Scientist: The target is a plasmid stabilization system protein of the RelE/ParE family, from Capnocytophaga.

Target sequence: MEIIWSKGAIRSLNATLKYWIKHNKSDAYSKKLYKMVSDELSNLSEKIESKVLVPFFEPDKILIDKKYSIFYKVNWENNELLIVRFWDNRRNPANLKLKIKEL

Starting nanobody, numbered sequentially along its chain: QVQLVESGGGLVQAGGSLRLSCAVSGRTFSKLVVGWFRQAPGKEREFVAGIYVSNGRTYVADSAKGRFTISRDNAKNSVYLQMDSLKPEDTALYYCAADGFELSRRSGEIVIERYWGQGTQVTVSS

Predicted complex (target, then binder):
Amino acid sequence: MEIIWSKGAIRSLNATLKYWIKHNKSDAYSKKLYKMVSDELSNLSEKIESKVLVPFFEPDKILIDKKYSIFYKVNWENNELLIVRFWDNRRNPANLKLKIKEL
Amino acid sequence: QVQLVESGGGLVQAGGSLRLSCAVSGRTFSKLVVGWFRQAPGKEREFVAGIYVSNGRTYVADSAKGRFTISRDNAKNSVYLQMDSLKPEDTALYYCAADGFELSRRSGEIVIERYWGQGTQVTVSS
């Protein structure tokens, strides 16, 4: 599946990568984290295409390094995996604001 | 604006059948994931079955496998739940629900959309 990042999600990922470079004075963890993200999204795409994973209604998420959540949706019309949010699980959960329109 | 209207509920004897309908009004039917949930008195709402309208891919909960079938009719913008071999434990208020998204090209944001119908009562007598 093609992977489409929301602007907010890509900004959050980039901010996290830059934080760890600055904090560690090294890019070693940020390189590792980026590879984990890429590998897990490829694995997620395969599980969805093979019907091993069936996303429905709940804001679907995966865990990265037990520290981050990636929230996603599937656009079956265009065969796209939409990345809605990249979230640091250590933050206050009250600040996680997914844009959800309900009636 | 997406609206969901359920119909087809009623009273039926155990072992009987019902077909629930969910009529979807709105321009986004083909992009929706549509499904059925149910809630019995004193219990939590539970997923029953769902369909991706775009490609017809379906999912049915274990409690309903082999007895319930979900389908779509794109010409009528409708989703159906065929319920066979009904049991008294299938008695519940059945809700049609839709899950969608909108990608704003201007802002680059993704908005999750959720819609619920009013529900239709299914009562299975022993």
């Amino acid at each position: 599946m093609e992977i489409i990042w929301s602007k907010g999600a890509i900004r959050s990922l980039n901010a996290t990568l830059k934080y760890w470079i600055k904090h560690n004075k090294s890019d070693a963890y940020s390189k590792k984290l980026y590879k984990m993200v890429s590998d897990e999204l490829s694995n997620l795409s395969e599980k969805i295409e093979s019907k091993v994973l069936v996303p429905f209604f709940e804001p679907d998420k995966i865990l990265i390094d037990k520290k981050y959540s990636i929230f996603y949706k599937v656009n079956w019309e265009n065969n796209e995996l939409l990345i809605v949010r990249f979230w640091d699980n250590r933050r206050n959960p009250a600040n996680l604001k997914l844009k959800i329109k309900e009636l | 604006q997406v609206q969901l209207v359920e119909s087809g509920g009623g009273l039926v004897q155990a072992g009987g059948s019902l077909r629930l309908s969910c009529a979807v009004s709105g321009r986004t039917f083909s992009k929706l994931v549509v499904g059925w949930f149910r809630q019995a008195p004193g219990k939590e709402r539970e997923f029953v079955a769902g369909i991706y309208v775009s490609n017809g891919r379906t999912y049915v909960a274990d409690s309903a496998k082999g007895r319930f079938t979900i389908s779509r009719d794109n010409a009528k913008n409708s989703v159906y739940l065929q319920m066979d071999s009904l049991k008294p434990e299938d008695t519940a208020l059945y809700y049609c629900a839709a899950d969608g998204f909108e990608l704003s090209r201007r802002s680059g944001e993704i908005v999750i959309e959720r819609y619920w119908g009013q529900g239709t009562q299914v009562t299975v007598s022993s």

Colleague: Every structure and binding effect here is predicted by computer rather than measured.

Scientist: The first trial gives the binder phenylalanine in place of Tyr59 and tyrosine in place of Asp99. That would impair recognition of the target. True?

Colleague: True, predicted binding is weaker. Tyr59 originally rests against target Val54, while Asp99 forms a salt bridge with target Lys73 and a hydrogen bond to the backbone of target Phe57. Tyrosine cannot keep that salt bridge, but the variant has no reliably predicted position, so the cause is uncertain.

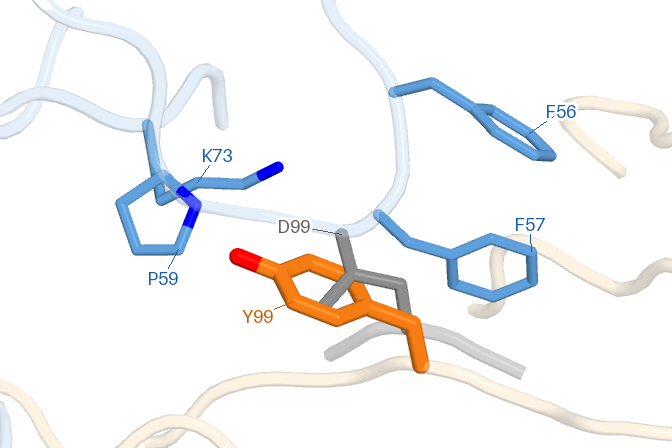
Tyrosine in place of binder Asp99 near target Phe57 and Lys73, with the old side chain gray, the new one orange and target residues blue. These views use one predicted model apiece and draw its polar contacts as dashes; a bond that most other predictions lack is treated as absent in the text.

Scientist: With methionine in place of Ala97 and glutamate in place of Gly108, would binding suffer?

Colleague: Yes, it is expected to, so the starting design stays. There, Ala97 sits against target Phe57, and Gly108 shares a backbone hydrogen bond with target Lys7. Larger residues may crowd these CDR3 sites, though the new complex is too uncertain to tell.

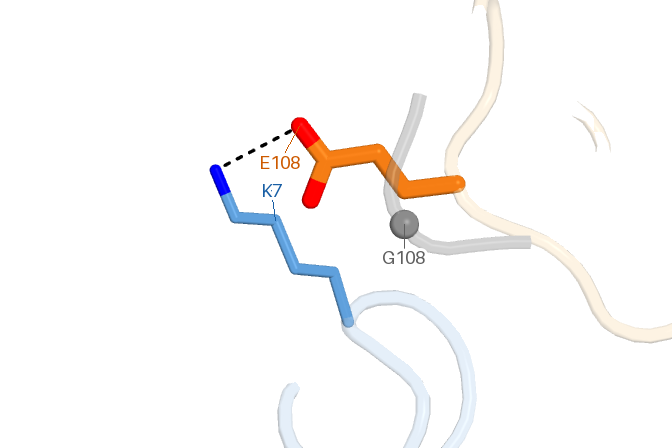
Glutamate in place of binder Gly108, beside target Lys7.

Scientist: Can I order serine in place of Thr58, arginine in place of Gly100, asparagine in place of Phe101 and phenylalanine in place of binder Leu103 without losing binding?

Colleague: Yes, predicted binding improves, and this becomes the best design so far. In CDR3, Phe101 lies against target Asn75 and Leu82, whereas Asn101 meets target Lys73 and hydrogen-bonds to the backbone of target Val74. Its own backbone bonds to target Asn75. Phe103 reaches target Ile4, where leucine has no lasting contact. Ser58 only grazes the target, and Arg100 finds no stable partner. The new hydrogen bonds and hydrophobic contact may both help, but this trial cannot separate the four mutations.

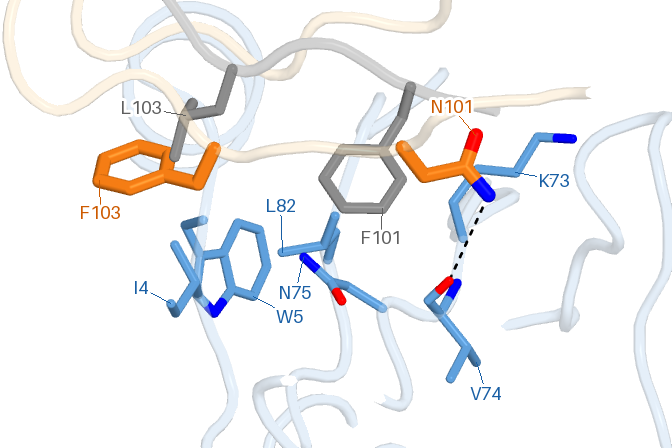
Asparagine in place of binder Phe101 and phenylalanine in place of binder Leu103, with target Ile4, Lys73, Val74 and Asn75.

Scientist: On that design, tyrosine in place of Asp99 and isoleucine in place of Tyr115 would impair recognition. True?

Colleague: True, according to the predictions. Tyr99 touches target Phe56, Phe57 and Lys73 but gives up the salt bridge, while Ile115 keeps the contact with target Leu103. Extra aromatic packing may be a poor trade for the charge pair, though either mutation could be responsible.

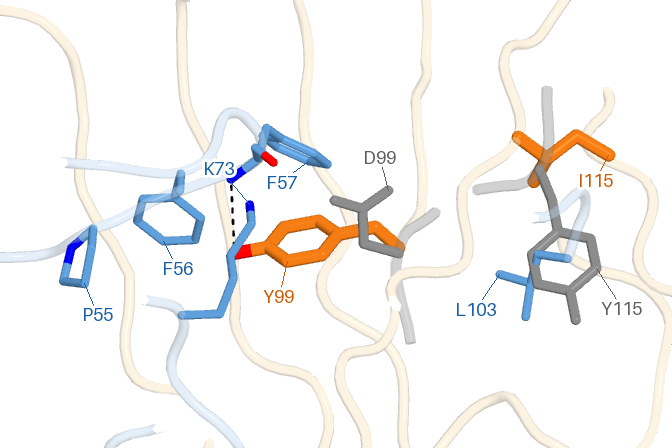
Tyrosine in place of binder Asp99 and isoleucine in place of binder Tyr115, with target Phe56, Phe57, Lys73 and Leu103.

Scientist: If the binder had leucine in place of Glu113, would binding suffer?

Colleague: Yes, modelled binding falls sharply. Glu113 in CDR3 lies against target Lys101 and Leu103, and leucine keeps only the lysine contact. A few CDR1 and CDR2 contacts also vanish. An acid may suit the nearby positive charge, but no salt bridge appears, and the contacts do not fully explain so large a drop.

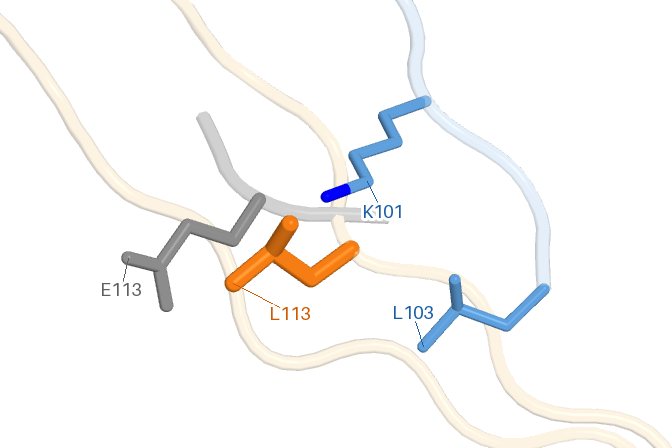
Leucine in place of binder Glu113, beside target Lys101 and Leu103.

Scientist: Can I order methionine in place of Asn101 without worrying about binding?

Colleague: No, binding is predicted to drop. Methionine still touches target Lys73, but the hydrogen bonds to target Val74 and Asn75 disappear. This single mutation suggests that polar bonding to that target strand matters more than hydrophobic bulk.

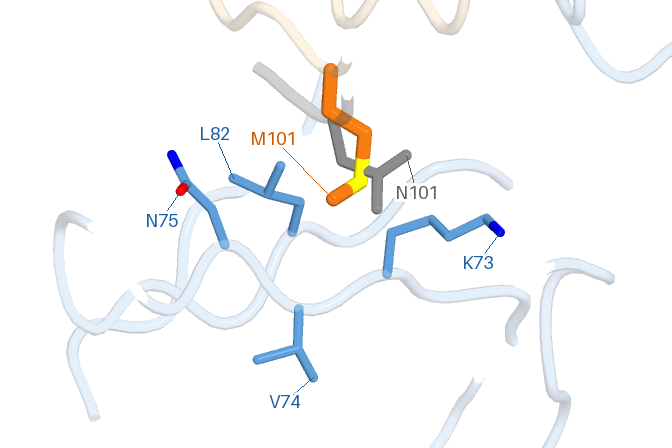
Methionine in place of binder Asn101, with target Lys73, Val74 and Asn75.

Scientist: Glutamate in place of Asp99 would impair recognition. True?

Colleague: Not true; computed binding improves, and Glu99 is carried forward. Both acids rest on target Phe57 and pair with target Lys73. The extra methylene may let the salt bridge form more comfortably, even though glutamate also approaches the like charge of target Asp60. Elsewhere, binder Arg114 gains a salt bridge with target Glu102.

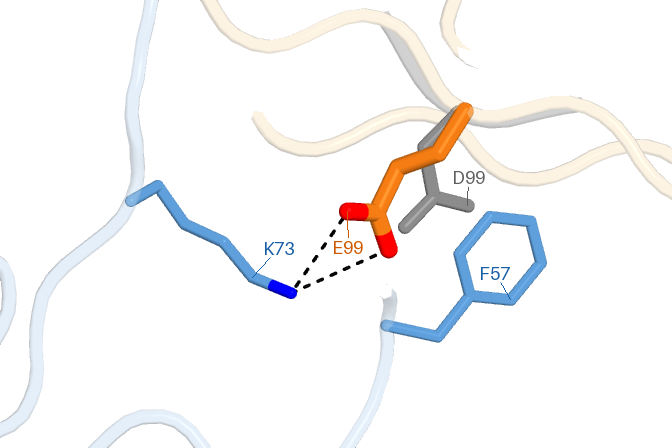
Glutamate in place of binder Asp99, with target Phe57 and Lys73.

Scientist: Would binding suffer with proline in place of the binder's own Glu102?

Colleague: Yes, the predicted loss is large. This glutamate only brushes target Asn75 and Leu82, and proline makes no persistent contact. Next door, however, binder Asn101 loses its backbone hydrogen bond to target Asn75. Proline restricts the backbone, so it may bend CDR3 away from a useful shape.

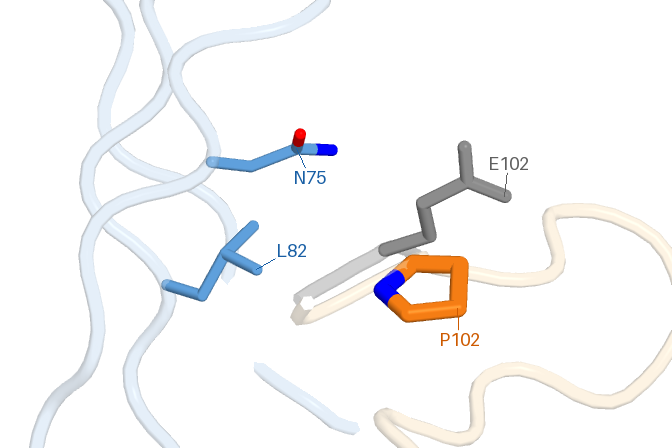
Proline in place of binder Glu102, near target Asn75 and Leu82.

Scientist: Can I order isoleucine in place of Tyr52 and aspartate in place of Arg57 without losing binding?

Colleague: Yes, binding is expected to improve, and both CDR2 mutations join the best design so far. Ile52 keeps the packing against target Phe56 and Trp76, though it loses tyrosine's hydrogen bond to the backbone of target Pro55. Asp57 gives up arginine's hydrogen bonds to the target backbone and its contact with target Trp76, but forms a salt bridge with target Lys51. Turning like charges into opposite ones is a plausible benefit, although neither mutation is tested alone.

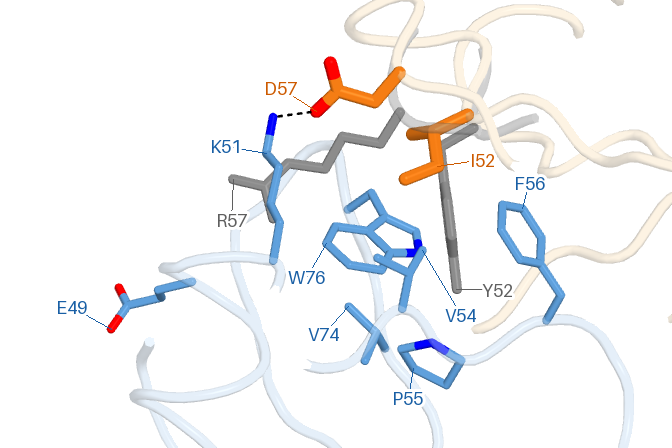
Isoleucine in place of binder Tyr52 and aspartate in place of binder Arg57, with target Lys51, Phe56 and Trp76.

Scientist: In the binder, arginine in place of Glu102 and tyrosine in place of Phe103 would impair recognition. True?

Colleague: Not true; predicted recognition stays about level, and neither is kept. Arg102 skims target Asn75 and Leu82 as glutamate does, and Tyr103 preserves the ring contact with target Ile4. Charge at binder position 102 seems to matter little, which fits a backbone explanation for proline.

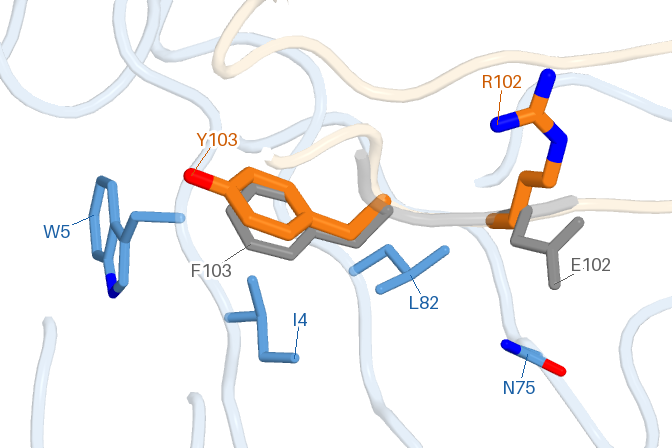
Arginine in place of binder Glu102 and tyrosine in place of binder Phe103, with target Ile4, Asn75 and Leu82.

Scientist: With asparagine in place of Ser30 and tyrosine in place of Gly50, would binding suffer?

Colleague: No, it is predicted to hold steady, so the design is unchanged. Asn30 retains the hydrogen bond to target Glu77. Tyr50 reaches target Val54 and Phe56, where glycine makes scant contact, but binder Ile52 and Tyr59 lose touch with that phenylalanine. The gains and losses may cancel.

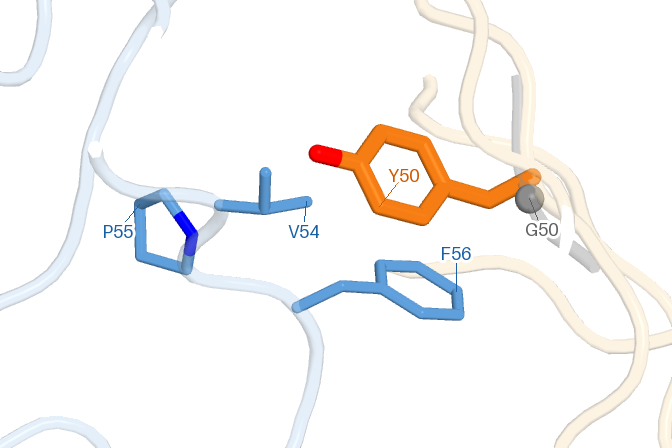
Tyrosine in place of binder Gly50, near target Val54 and Phe56.

Scientist: Can I safely order proline in place of Ser54?

Colleague: Yes, modelled binding is about the same, though the mutation is not adopted. Proline keeps serine's contact with target Glu77 and adds target Trp76, while binder Ser30 loses its hydrogen bond. This part of CDR2 apparently tolerates a rigid residue.

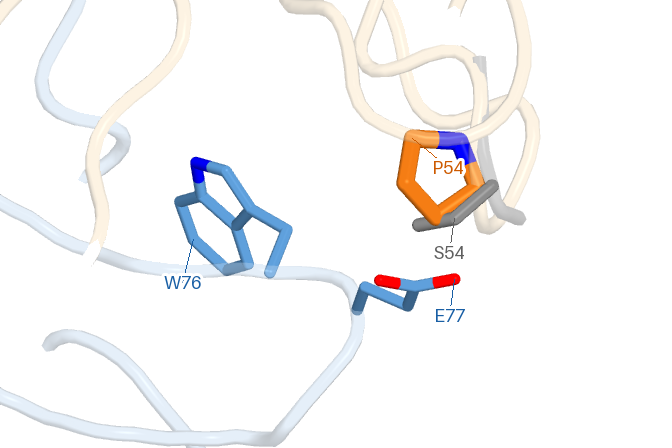
Proline in place of binder Ser54, beside target Trp76 and Glu77.

Scientist: Leucine in place of Ile110 and serine in place of Tyr115 would impair recognition. True?

Colleague: True, computed binding weakens. Ile110 fits against target Ser6, Leu82, Ile83 and Val84, and the differently branched leucine misses Ile83. The small Ser115 hardly reaches target Leu103, which tyrosine rests against. Either loss of hydrophobic packing could matter.

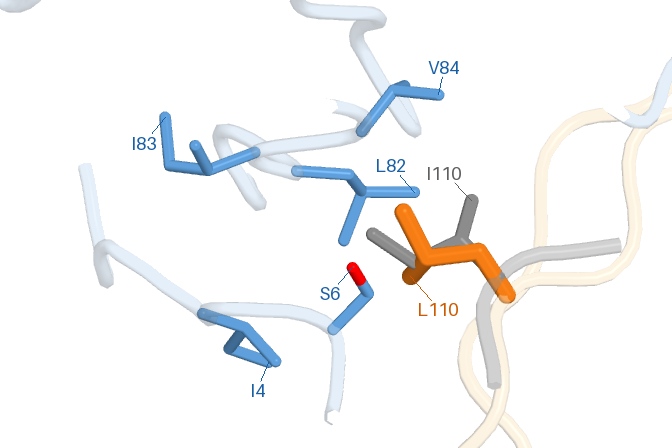
Leucine in place of binder Ile110, with target Ser6, Leu82, Ile83 and Val84.

Scientist: Would binding suffer with leucine in place of Ile52, alanine in place of Phe103, glutamine in place of Arg105 and glycine in place of Ser107?

Colleague: Yes, severely, the predictions say. Leu52 keeps isoleucine's partners, and binder positions 105 and 107 make marginal contact at most. Ala103 gains a backbone hydrogen bond to target Asn75 but loses the packing against target Ile4. Removing the ring may be costly, and glycine may loosen the loop, but neither effect is isolated.

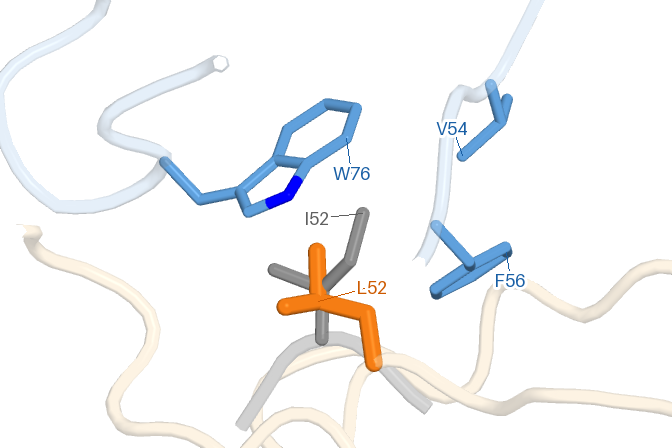
Leucine in place of binder Ile52, with target Val54, Phe56 and Trp76.

Scientist: Can I order aspartate in place of both Ser30 and Gly35, arginine in place of Asn101 and asparagine in place of Ser107 without losing binding?

Colleague: No, predicted binding is far poorer, and the variant cannot be placed on the target with confidence. Arg101 could disrupt asparagine's hydrogen bonds and bring a positive charge beside target Lys73. Asp35 could force a charge near target Phe57, which glycine just grazes. Both ideas are conjecture.

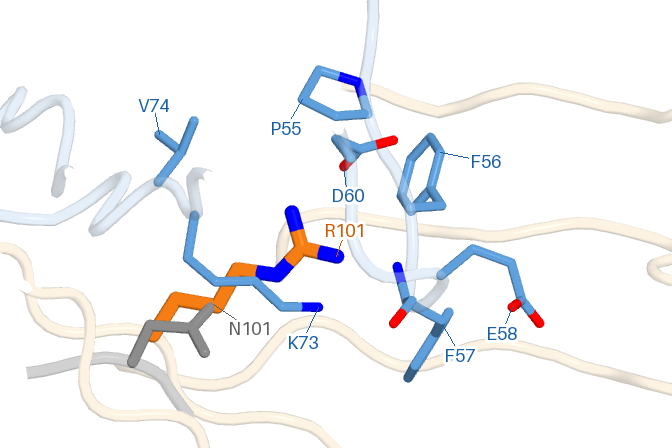
Arginine in place of binder Asn101, overlaid on the earlier design's pose near target Phe57, Asp60, Lys73 and Val74.

Scientist: Phenylalanine in place of Gly50 would impair recognition. True?

Colleague: Not true; modelled recognition is roughly unchanged, and glycine stays. Like tyrosine, the ring adds packing against target Val54 and Phe56, while binder Ile52 loses its contact with the latter. Bulk here seems to redistribute contacts without a net benefit.

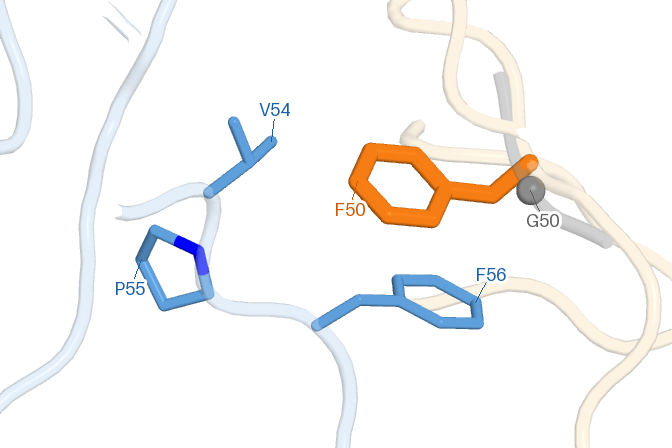
Phenylalanine in place of binder Gly50, near target Val54 and Phe56.

Scientist: With threonine in place of Val33, tyrosine in place of Ile52, phenylalanine in place of Asn101 and leucine in place of Phe103, would binding suffer?

Colleague: Yes, a large drop is predicted. Thr33 still touches target Phe56 and Phe57, and Tyr52 recovers its bond to target Pro55. Phe101 touches more of the target than asparagine but lacks its hydrogen bonds, and binder Leu103 scarcely reaches target Ile4. That fits the earlier evidence for Asn101 and a ring at 103, without singling out either.

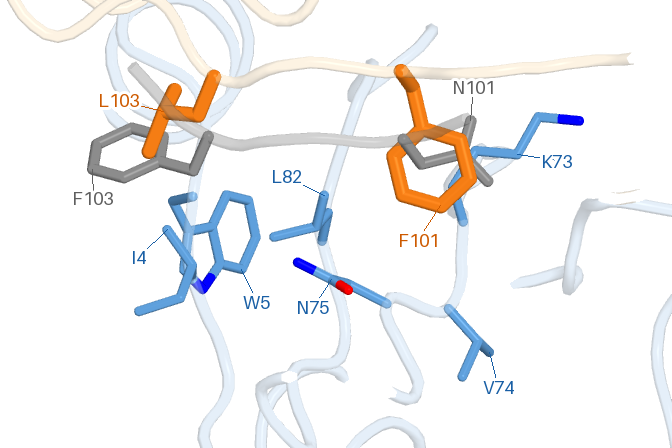
Phenylalanine in place of binder Asn101 and leucine in place of binder Phe103, with target Ile4, Val74 and Asn75.

Scientist: Can I order phenylalanine in place of Tyr59 and arginine in place of Tyr115 without worrying about binding?

Colleague: Yes, it is expected to hold steady, and neither is carried forward. Phe59 keeps target Phe56 and adds target Lys51 and Val54. Arg115 stays against target Leu103, bonds to its backbone and forms a salt bridge with target Glu102. Contacts lost by binder Ser30, Ile52 and Glu113 may offset these gains.

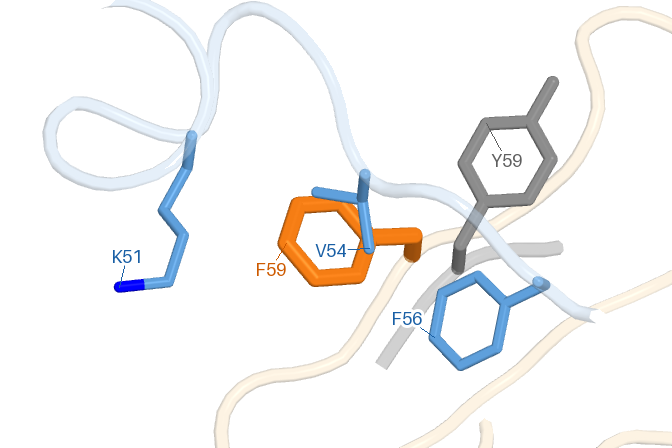
Phenylalanine in place of binder Tyr59, with target Lys51, Val54 and Phe56.

Scientist: Which design is best overall?

Colleague: The one carrying Ile52, Asp57, Ser58, Glu99, Arg100, Asn101 and Phe103. It is predicted to bind far better than the starting nanobody, with a confidently modelled interface.

Its sequence: QVQLVESGGGLVQAGGSLRLSCAVSGRTFSKLVVGWFRQAPGKEREFVAGIIVSNGDSYVADSAKGRFTISRDNAKNSVYLQMDSLKPEDTALYYCAAERNEFSRRSGEIVIERYWGQGTQVTVSS

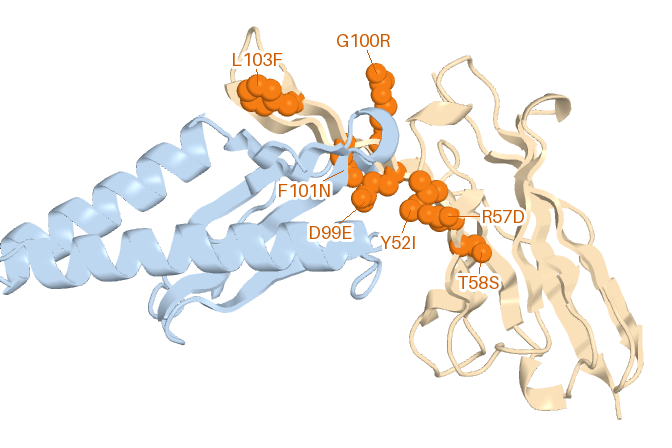
The whole final complex, with the target pale blue, the binder pale orange and side chains that differ from the start as orange spheres.

Scientist: What does this target want from a binder?

Colleague: The predictions favor hydrophobic cover for target Phe56, Phe57 and Trp76, supplied by binder Val33, Phe37, Phe47, Ile52, Tyr59 and Ala97. In CDR3, they favor isoleucine at 110 against target Leu82 to Val84 and an aromatic ring at 103 against target Ile4. Backbone hydrogen bonds tie binder Gly108 to target Lys7, and binder Ile112 and Arg114 to the target's terminal strand.

They also favor acids near the target's lysines: binder Asp57 by Lys51, Glu99 by Lys73 and Glu113 by Lys101. Binder position 101 does best with asparagine, hydrogen-bonded to target Val74 and Asn75, while 115 seems to suit a long side chain such as tyrosine or arginine.

The clearest things to avoid in the binder are proline at 102, leucine at 113 and methionine at 101. Combined mutations also argue against tyrosine at 99, other bulky residues at 101 and losing the ring at 103. Extra contacts alone, as with a ring at binder position 50, bring no predicted gain when neighboring residues lose theirs.